The target was the ribonuclease P protein component from Pseudomonadota.

Target sequence: MDRLRQRADFVAVANGARASSPAFVLQGRARDDDGPIRVGFTVTKKNGTATERNRIRRRLRALIQRLDVIPMRPHHDYVLVGRRDALTRDFAAMLDDLRTALRRLDRQPAKSGRSQNNIKSGGNRN

Starting nanobody, numbered sequentially along the chain: QVQLVESGGGLVQVGGSLRLSCVVSGSVSFAGTIGWYRQAPGKRREMVADISGFGTAKYAGSVKGRFTISRDNAKKTSYLQMNNVKPEDTGVYYCRLFTLRSYWGQGTQVTVSS

Predicted complex (target, then binder):
Amino acid sequence: MDRLRQRADFVAVANGARASSPAFVLQGRARDDDGPIRVGFTVTKKNGTATERNRIRRRLRALIQRLDVIPMRPHHDYVLVGRRDALTRDFAAMLDDLRTALRRLDRQPAKSGRSQNNIKSGGNRN
Amino acid sequence: QVQLVESGGGLVQVGGSLRLSCVVSGSVSFAGTIGWYRQAPGKRREMVADISGFGTAKYAGSVKGRFTISRDNAKKTSYLQMNNVKPEDTGVYYCRLFTLRSYWGQGTQVTVSS
């Protein structure tokens, strides 16, 4: 699994499809290349202290390590936008949430992207 | 250990049909997308079809309407039904399972003859 690193890519994914759950919002966007799945994580400052935000990120990364049991689409970028519930929500419940969110994105038609917007609400703001 | 084994390749006449199978074994989840790719001599490996863990199929334009991908999750198997084959369908066909990484089969040769 590759990490999503560039701000422009986070903005592009924020303009894609999304599915909300208690511990995170899943965003997803198809790419036009044959590259690997890339995953990014965001947690804004409103969701807690620096220590709490780091714990949220760690728990969300642990979810992604279970991808061998959770289907993701190839040639996609995904972002998990962390919420405060990720601090304490049962891990098995969070796995089920991620599966449900992925199923919702799978049912949506692929969005043809327009030109990437510069700034989008729900992006990389802390 | 993870192993993907393709079968069903061979010689087929133009306009004919062939069914390819890919069996996945080993300590790996069959929850991810599984796809079929092909490589003709001197060309890059290209996507033919894939099918998500939820059953949503996608096809390359060159095979849409002629090929059908399916999966049997209980058997950890994907099928590629190739109908109305053309000379340009000749090549080595590979299956690919997507997890956090991807796994490739060793390939099966399909040769379309007139």

All structures here were modeled, so every effect on binding is a prediction rather than a measurement.

## Candidate 1

F54Y added a hydroxyl to the binder's Phe54, a CDR2 residue that packed against target Pro71 and the helix bearing Leu102, Arg103 and Asp106. Predicted binding was reduced, and the starting design remained the reference. No reliable pose emerged, though a polar ring tip may have been costly in this partly hydrophobic site.

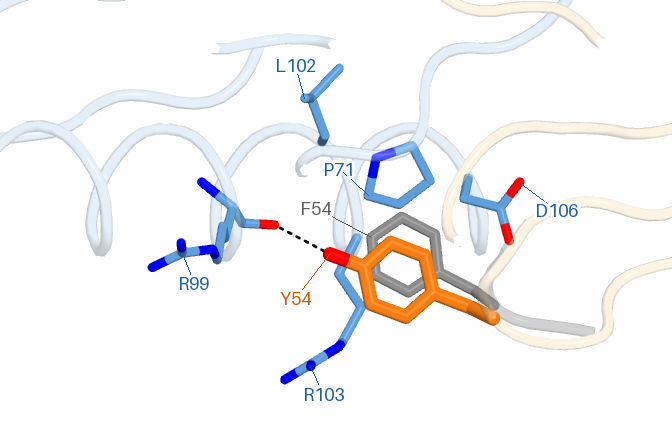
F54Y near target Pro71, Leu102, Arg103 and Asp106, with the old side chain gray, the new one orange and target residues blue. Dashes in these pictures mark polar contacts in a single prediction; only those that persist from model to model count as bonds in the text.

## Candidate 2

F54T shrank the same ring, while L100I changed CDR3's Leu100, which touched target Met1 and Leu67 and shared a backbone hydrogen bond with Met1. The pair ranked far worse in the calculation and was dropped. The placement was uncertain; lost aromatic packing and awkward β-branching were both possible causes.

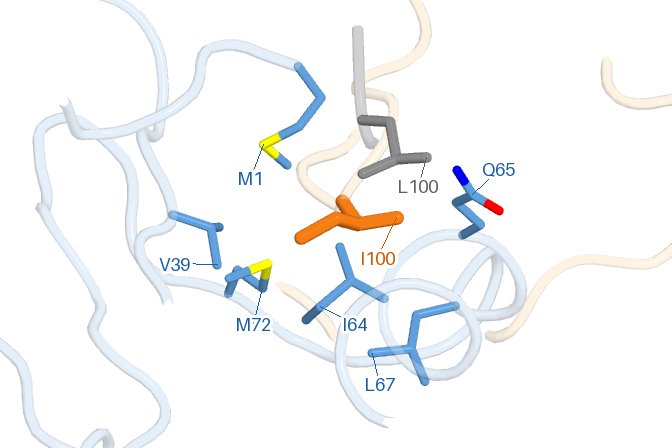
L100I near target Met1, Ile64 and Leu67.

## Candidate 3

F54R put a flexible cation in place of the ring lying between target Pro71 and the helix. It underperformed badly in silico and was discarded. Again the pose was unresolved. Repulsion from target Arg103 was plausible, but tyrosine's result suggested a broader preference for a nonpolar ring.

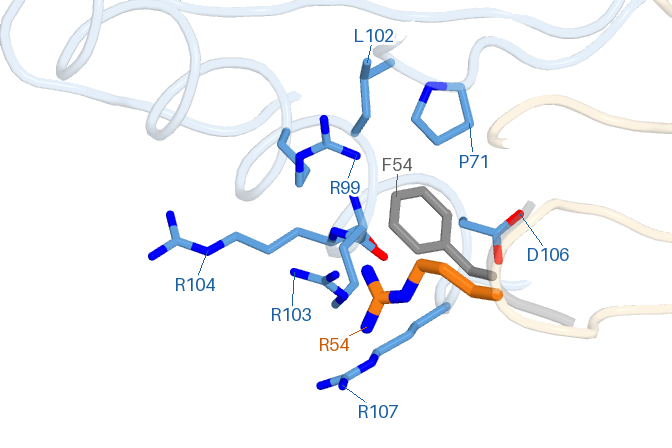
F54R, laid onto the earlier pose, near target Pro71, Arg99, Arg103 and Asp106.

## Candidate 4

A31Q lengthened CDR1's Ala31, which grazed the target loop from Asp68 to Pro71, and L100W enlarged the leucine beside target Met1 and Leu67. Predicted binding improved greatly, making this the reference. In a shifted pose, Trp100 packed against target Met1, Ile37, Val39, Ile64 and Met72, while Gln31 made only light contact. The indole probably filled a hydrophobic patch better than leucine, although neither edit was tested alone.

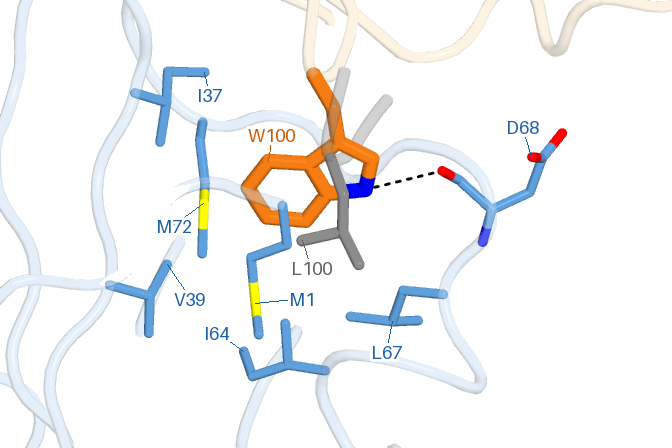
L100W among target Met1, Ile37, Val39, Ile64 and Met72.

## Candidate 5

K58R changed CDR2's Lys58, which lay near the like-charged target Arg73. F98T removed a CDR3 ring that rested on target Pro74 and His75. The calculation strongly disfavored the pair, so the reference stood. Arg58 packed on target Arg73, Thr98 touched target Ile37 and Pro74, and binder Thr33 and Thr56 gained hydrogen bonds. These contacts did not explain the decline.

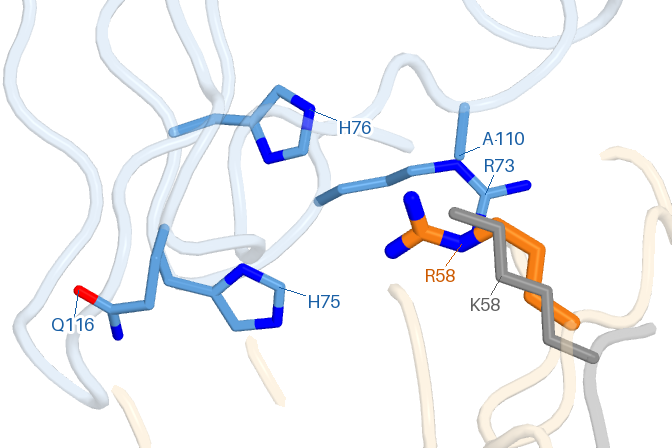
K58R near target Arg73, His75 and His76.

## Candidate 6

K58R and F98T, at the sites beside target Arg73 and Pro74, were joined by G53N, replacing a CDR2 glycine that only brushed target Pro71. This candidate outperformed the reference in silico, and all three edits were kept.

The pose shifted, Asn53 packed on target Val69, and binder Gln31 formed a backbone hydrogen bond with target Ile70. Since only G53N distinguished this candidate from the last, it accounted for the turnaround in this background, perhaps by helping to seat the binder against the target loop.

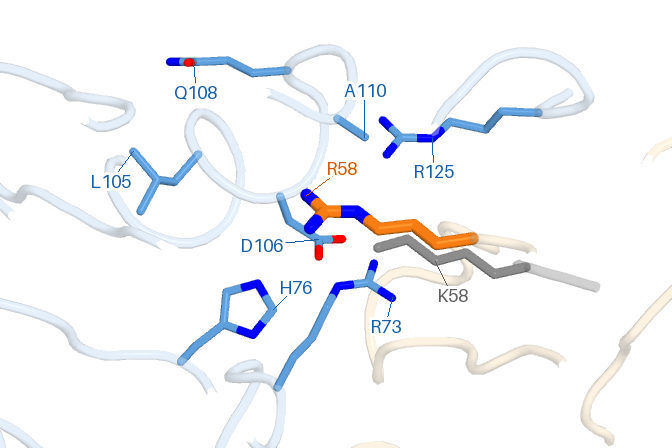
K58R near target Arg73, Asp106 and Gln108.

## Candidate 7

S52R replaced a CDR2 serine hydrogen-bonded to target Asp106, and Y59R a CDR2 tyrosine without steady contact. R96K changed a CDR3 arginine that bonded to the backbone of target Asp34 and Gly35 and packed on Pro74. The set was expected to hurt binding severely and was abandoned. No dependable pose was found. Crowding at position 52 or loss of arginine's branched hydrogen-bond donors at 96 could have contributed.

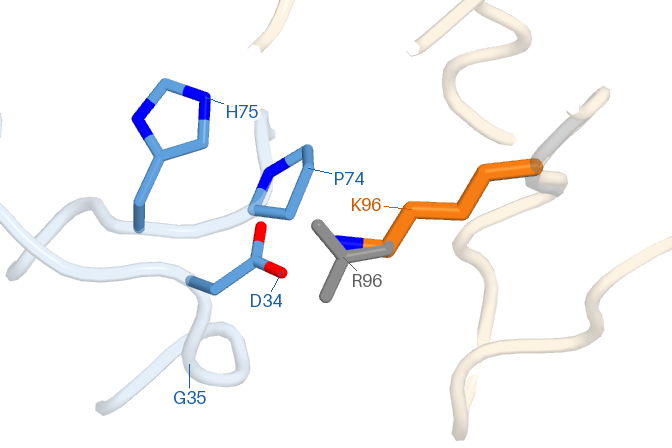
R96K, laid onto the earlier pose, near target Asp34, Gly35 and Pro74.

## Candidate 8

N53V exchanged the amide resting on target Val69 for a branched hydrocarbon. The calculation favored it, and it became the reference. Val53 packed on both Val69 and Pro71 of the target, whose nonpolar side chains probably suited a compact hydrophobic partner.

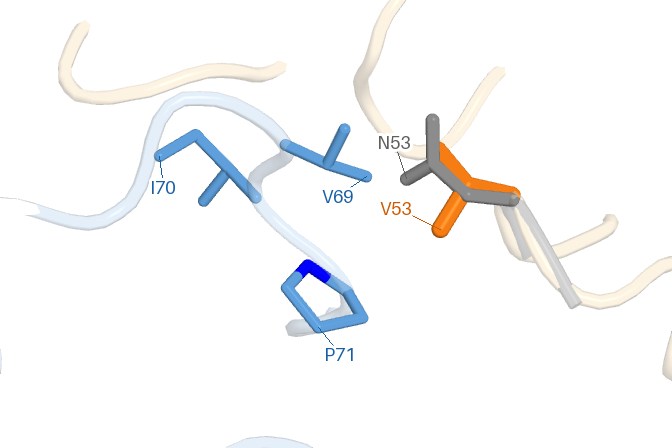
N53V beside target Val69, Ile70 and Pro71.

## Candidate 9

G32E altered a CDR1 glycine that skimmed target Ile70, and F54Y again modified the ring against the target helix. R58Y replaced an arginine that packed on target Arg73 and bonded to the backbone of Asp106 and Gln108. Predicted binding fell sharply, and none was retained.

Tyr58 lacked those bonds, Tyr54 lost target Leu102, and Glu32 added no firm contact. Binder Val53 lost its packing and Gln31 its backbone bond. The damage appeared distributed, though F54Y had already been unfavorable alone.

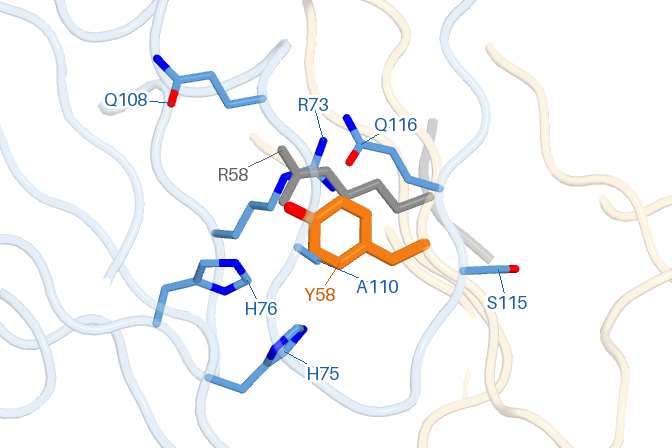
R58Y near target Arg73, Gln108 and Ala110.

## Candidate 10

T98E and T99I changed adjacent CDR3 threonines: the first packed on target Ile37 and Pro74, and the second grazed Ile37 and Ile70. Predicted binding was essentially unchanged, as was the reference. Glu98 kept the packing and added a hydrogen bond to the target Ile37 backbone, while Ile99 stayed peripheral. The cost of desolvating glutamate may have offset the new bond.

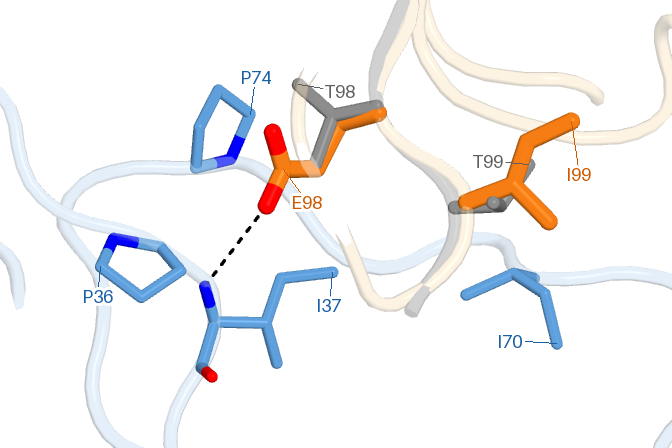
T98E and T99I near target Ile37, Ile70 and Pro74.

## Candidate 11

Q31W and T33W placed tryptophans in CDR1. Gln31 had packed on target Val69 and bonded to Ile70, while Thr33 had bonded to the target Met72 backbone and packed on Arg73 and Pro74. The candidate ranked much worse in silico and was set aside. The pose moved, the Val69 packing and Met72 bond disappeared, and binder Arg45 lost its salt bridge to target Asp34, although binder Arg96 gained one. The rings were probably too bulky together for this close approach.

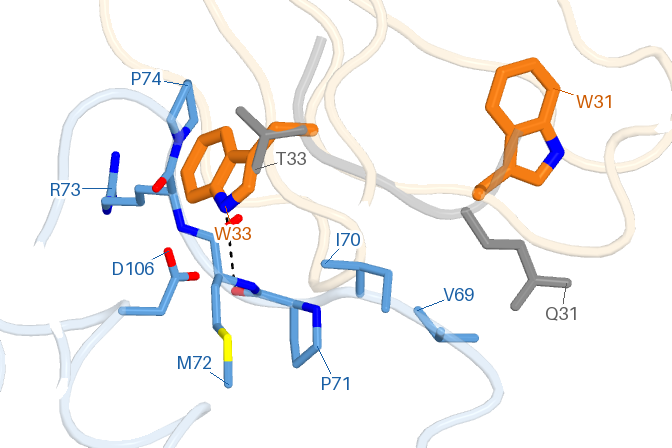
T33W and Q31W along the target loop from Val69 to Pro74.

## Candidate 12

V53N and R58K restored earlier residues at the binder sites touching target Val69 and Pro71, and target Arg73, Asp106 and Gln108, respectively. The calculation disfavored the pair, leaving the reference in place. Lys58 preserved arginine's contacts, whereas Asn53 lost Pro71. Together with candidate 8, this pointed to position 53 as the likelier cause.

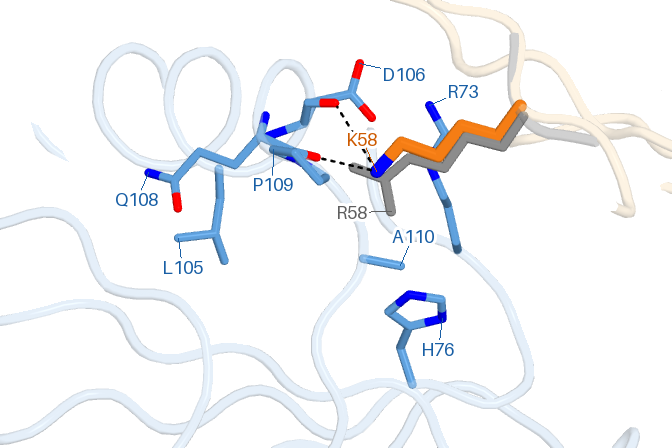
R58K near target Arg73, Asp106 and Gln108.

## Candidate 13

V53M lengthened the side chain lying on target Val69 and Pro71. It ranked about level in silico, so valine stayed. Met53 retained only the Val69 contact, suggesting that nonpolar character mattered more than touching Pro71.

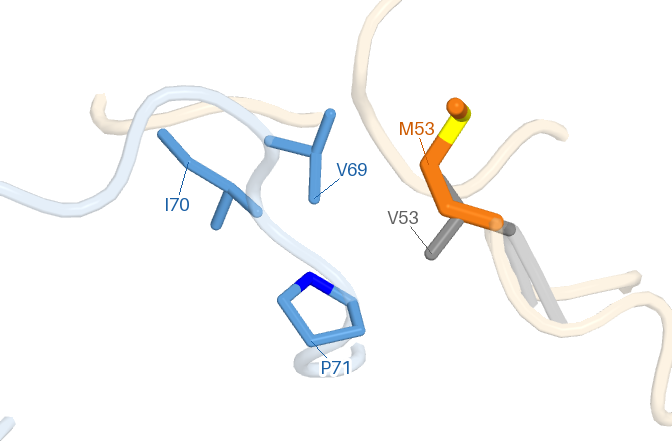
V53M beside target Val69, Ile70 and Pro71.

## Candidate 14

G32K gave a long, charged side chain to the glycine that brushed target Ile70. The edit was expected to hurt binding greatly and was not adopted. Lys32 did pack on Ile70, so contacts alone offered no explanation. CDR1 may have needed glycine's small size or backbone freedom.

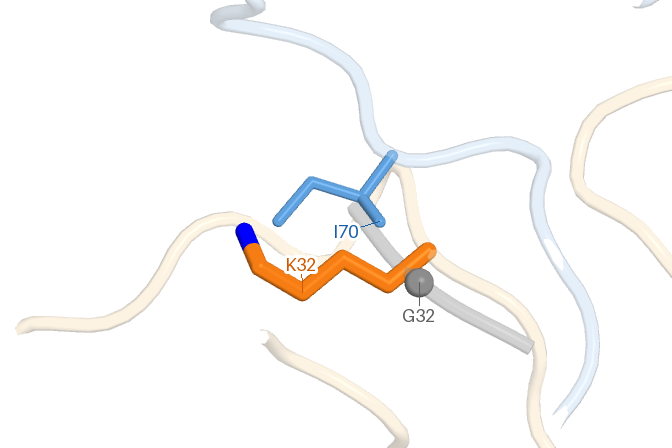
G32K beside target Ile70.

## Candidate 15

V53G removed the side chain against target Val69 and Pro71, and W100L shrank the ring contacting target Met1, Val39, Ile64, Ile70 and Met72. Predicted binding was greatly reduced, and both reversions were rejected. Gly53 merely grazed Pro71, Leu100 reached only target Ile64 and Leu67, and binder Gln31 and Arg45 lost polar contacts. The two hydrophobic side chains may have jointly steadied the wider interface.

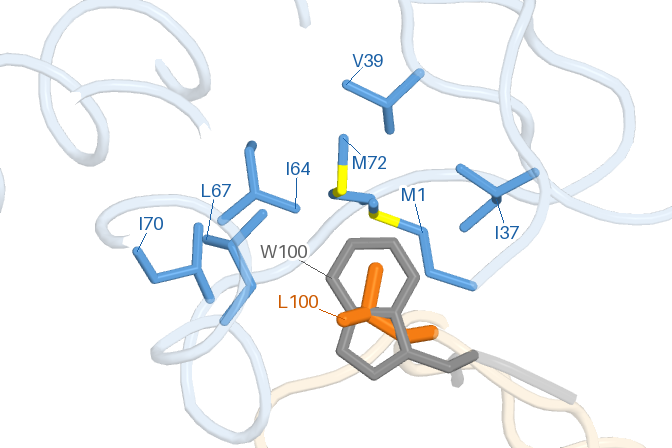
W100L among target Met1, Ile64, Leu67 and Met72.

## Candidate 16

G32P and T99R changed binder residues lightly touching target Ile70, while D50N neutralized a CDR2 aspartate that formed a salt bridge with target Arg73. The trio underperformed by a wide margin in silico and was dropped. Asn50 kept just a hydrogen bond, Arg99 stayed peripheral, and Gln31, next to Pro32, lost its hold on the target loop. Backbone restriction and lost charge pairing were both plausible causes.

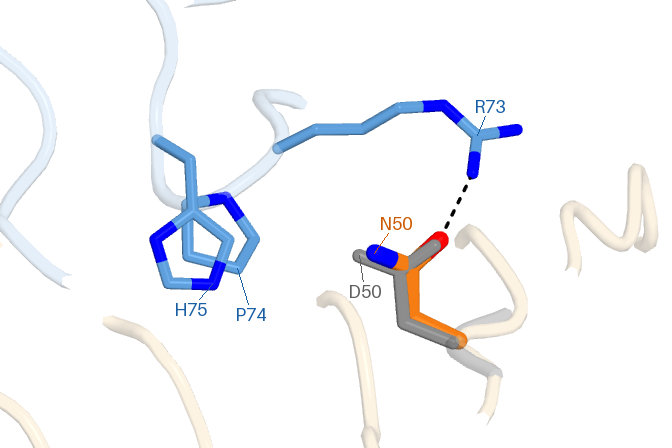
D50N near target Arg73, Pro74 and His75.

## Candidate 17

D50Q alone replaced the aspartate paired with target Arg73. It ranked worse in the calculation and was not kept. Gln50 made a hydrogen bond in place of the salt bridge, and binder Arg45 and Arg96 lost their bonds to target Asp34. A short, charged partner apparently suited Arg73 better than a longer, neutral one.

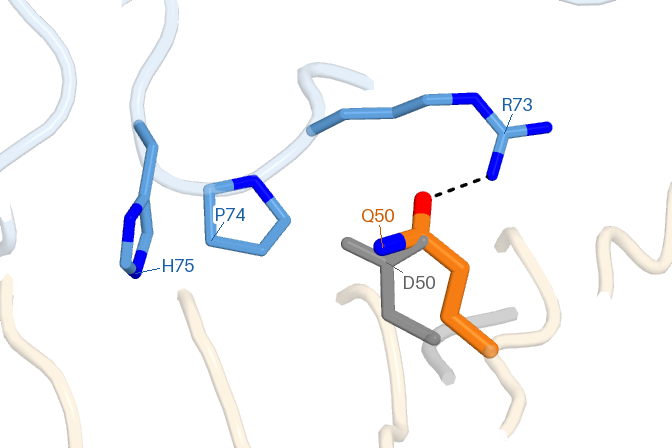
D50Q near target Arg73, Pro74 and His75.

## What the target wanted

Candidate 8 was the best overall, carrying A31Q, G53V, K58R, F98T and L100W. Its predicted binding was far better than the starting design's, and its interface was modeled with confidence.

Final sequence: QVQLVESGGGLVQVGGSLRLSCVVSGSVSFQGTIGWYRQAPGKRREMVADISVFGTARYAGSVKGRFTISRDNAKKTSYLQMNNVKPEDTGVYYCRLTTWRSYWGQGTQVTVSS

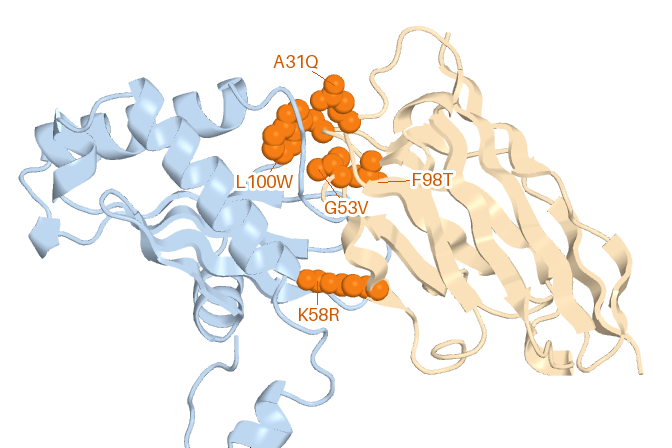
The final complex, with the target pale blue, the binder pale orange and side chains that differ from the start as orange spheres.

The predictions favored three hydrophobic anchors on the binder: phenylalanine at 54 between target Pro71 and the helix, valine or methionine at 53 against target Val69, and a large aromatic at 100 in the patch around target Val39, Ile64 and Met72.

Around these, they favored an acid at binder position 50 opposite target Arg73. Further modeled support, less directly tested, came from binder Ser52 and Thr56 at target Asp106, Arg45 and Arg96 at target Asp34, and Gln31, Thr33 and Arg58 bonding to the target backbone. Positions 98 and 99 tolerated a joint change.

The calculations argued against polar replacements for binder Phe54, neutralizing Asp50, replacing Gly32, shrinking positions 53 and 100 together, or crowding CDR1 with paired tryptophans.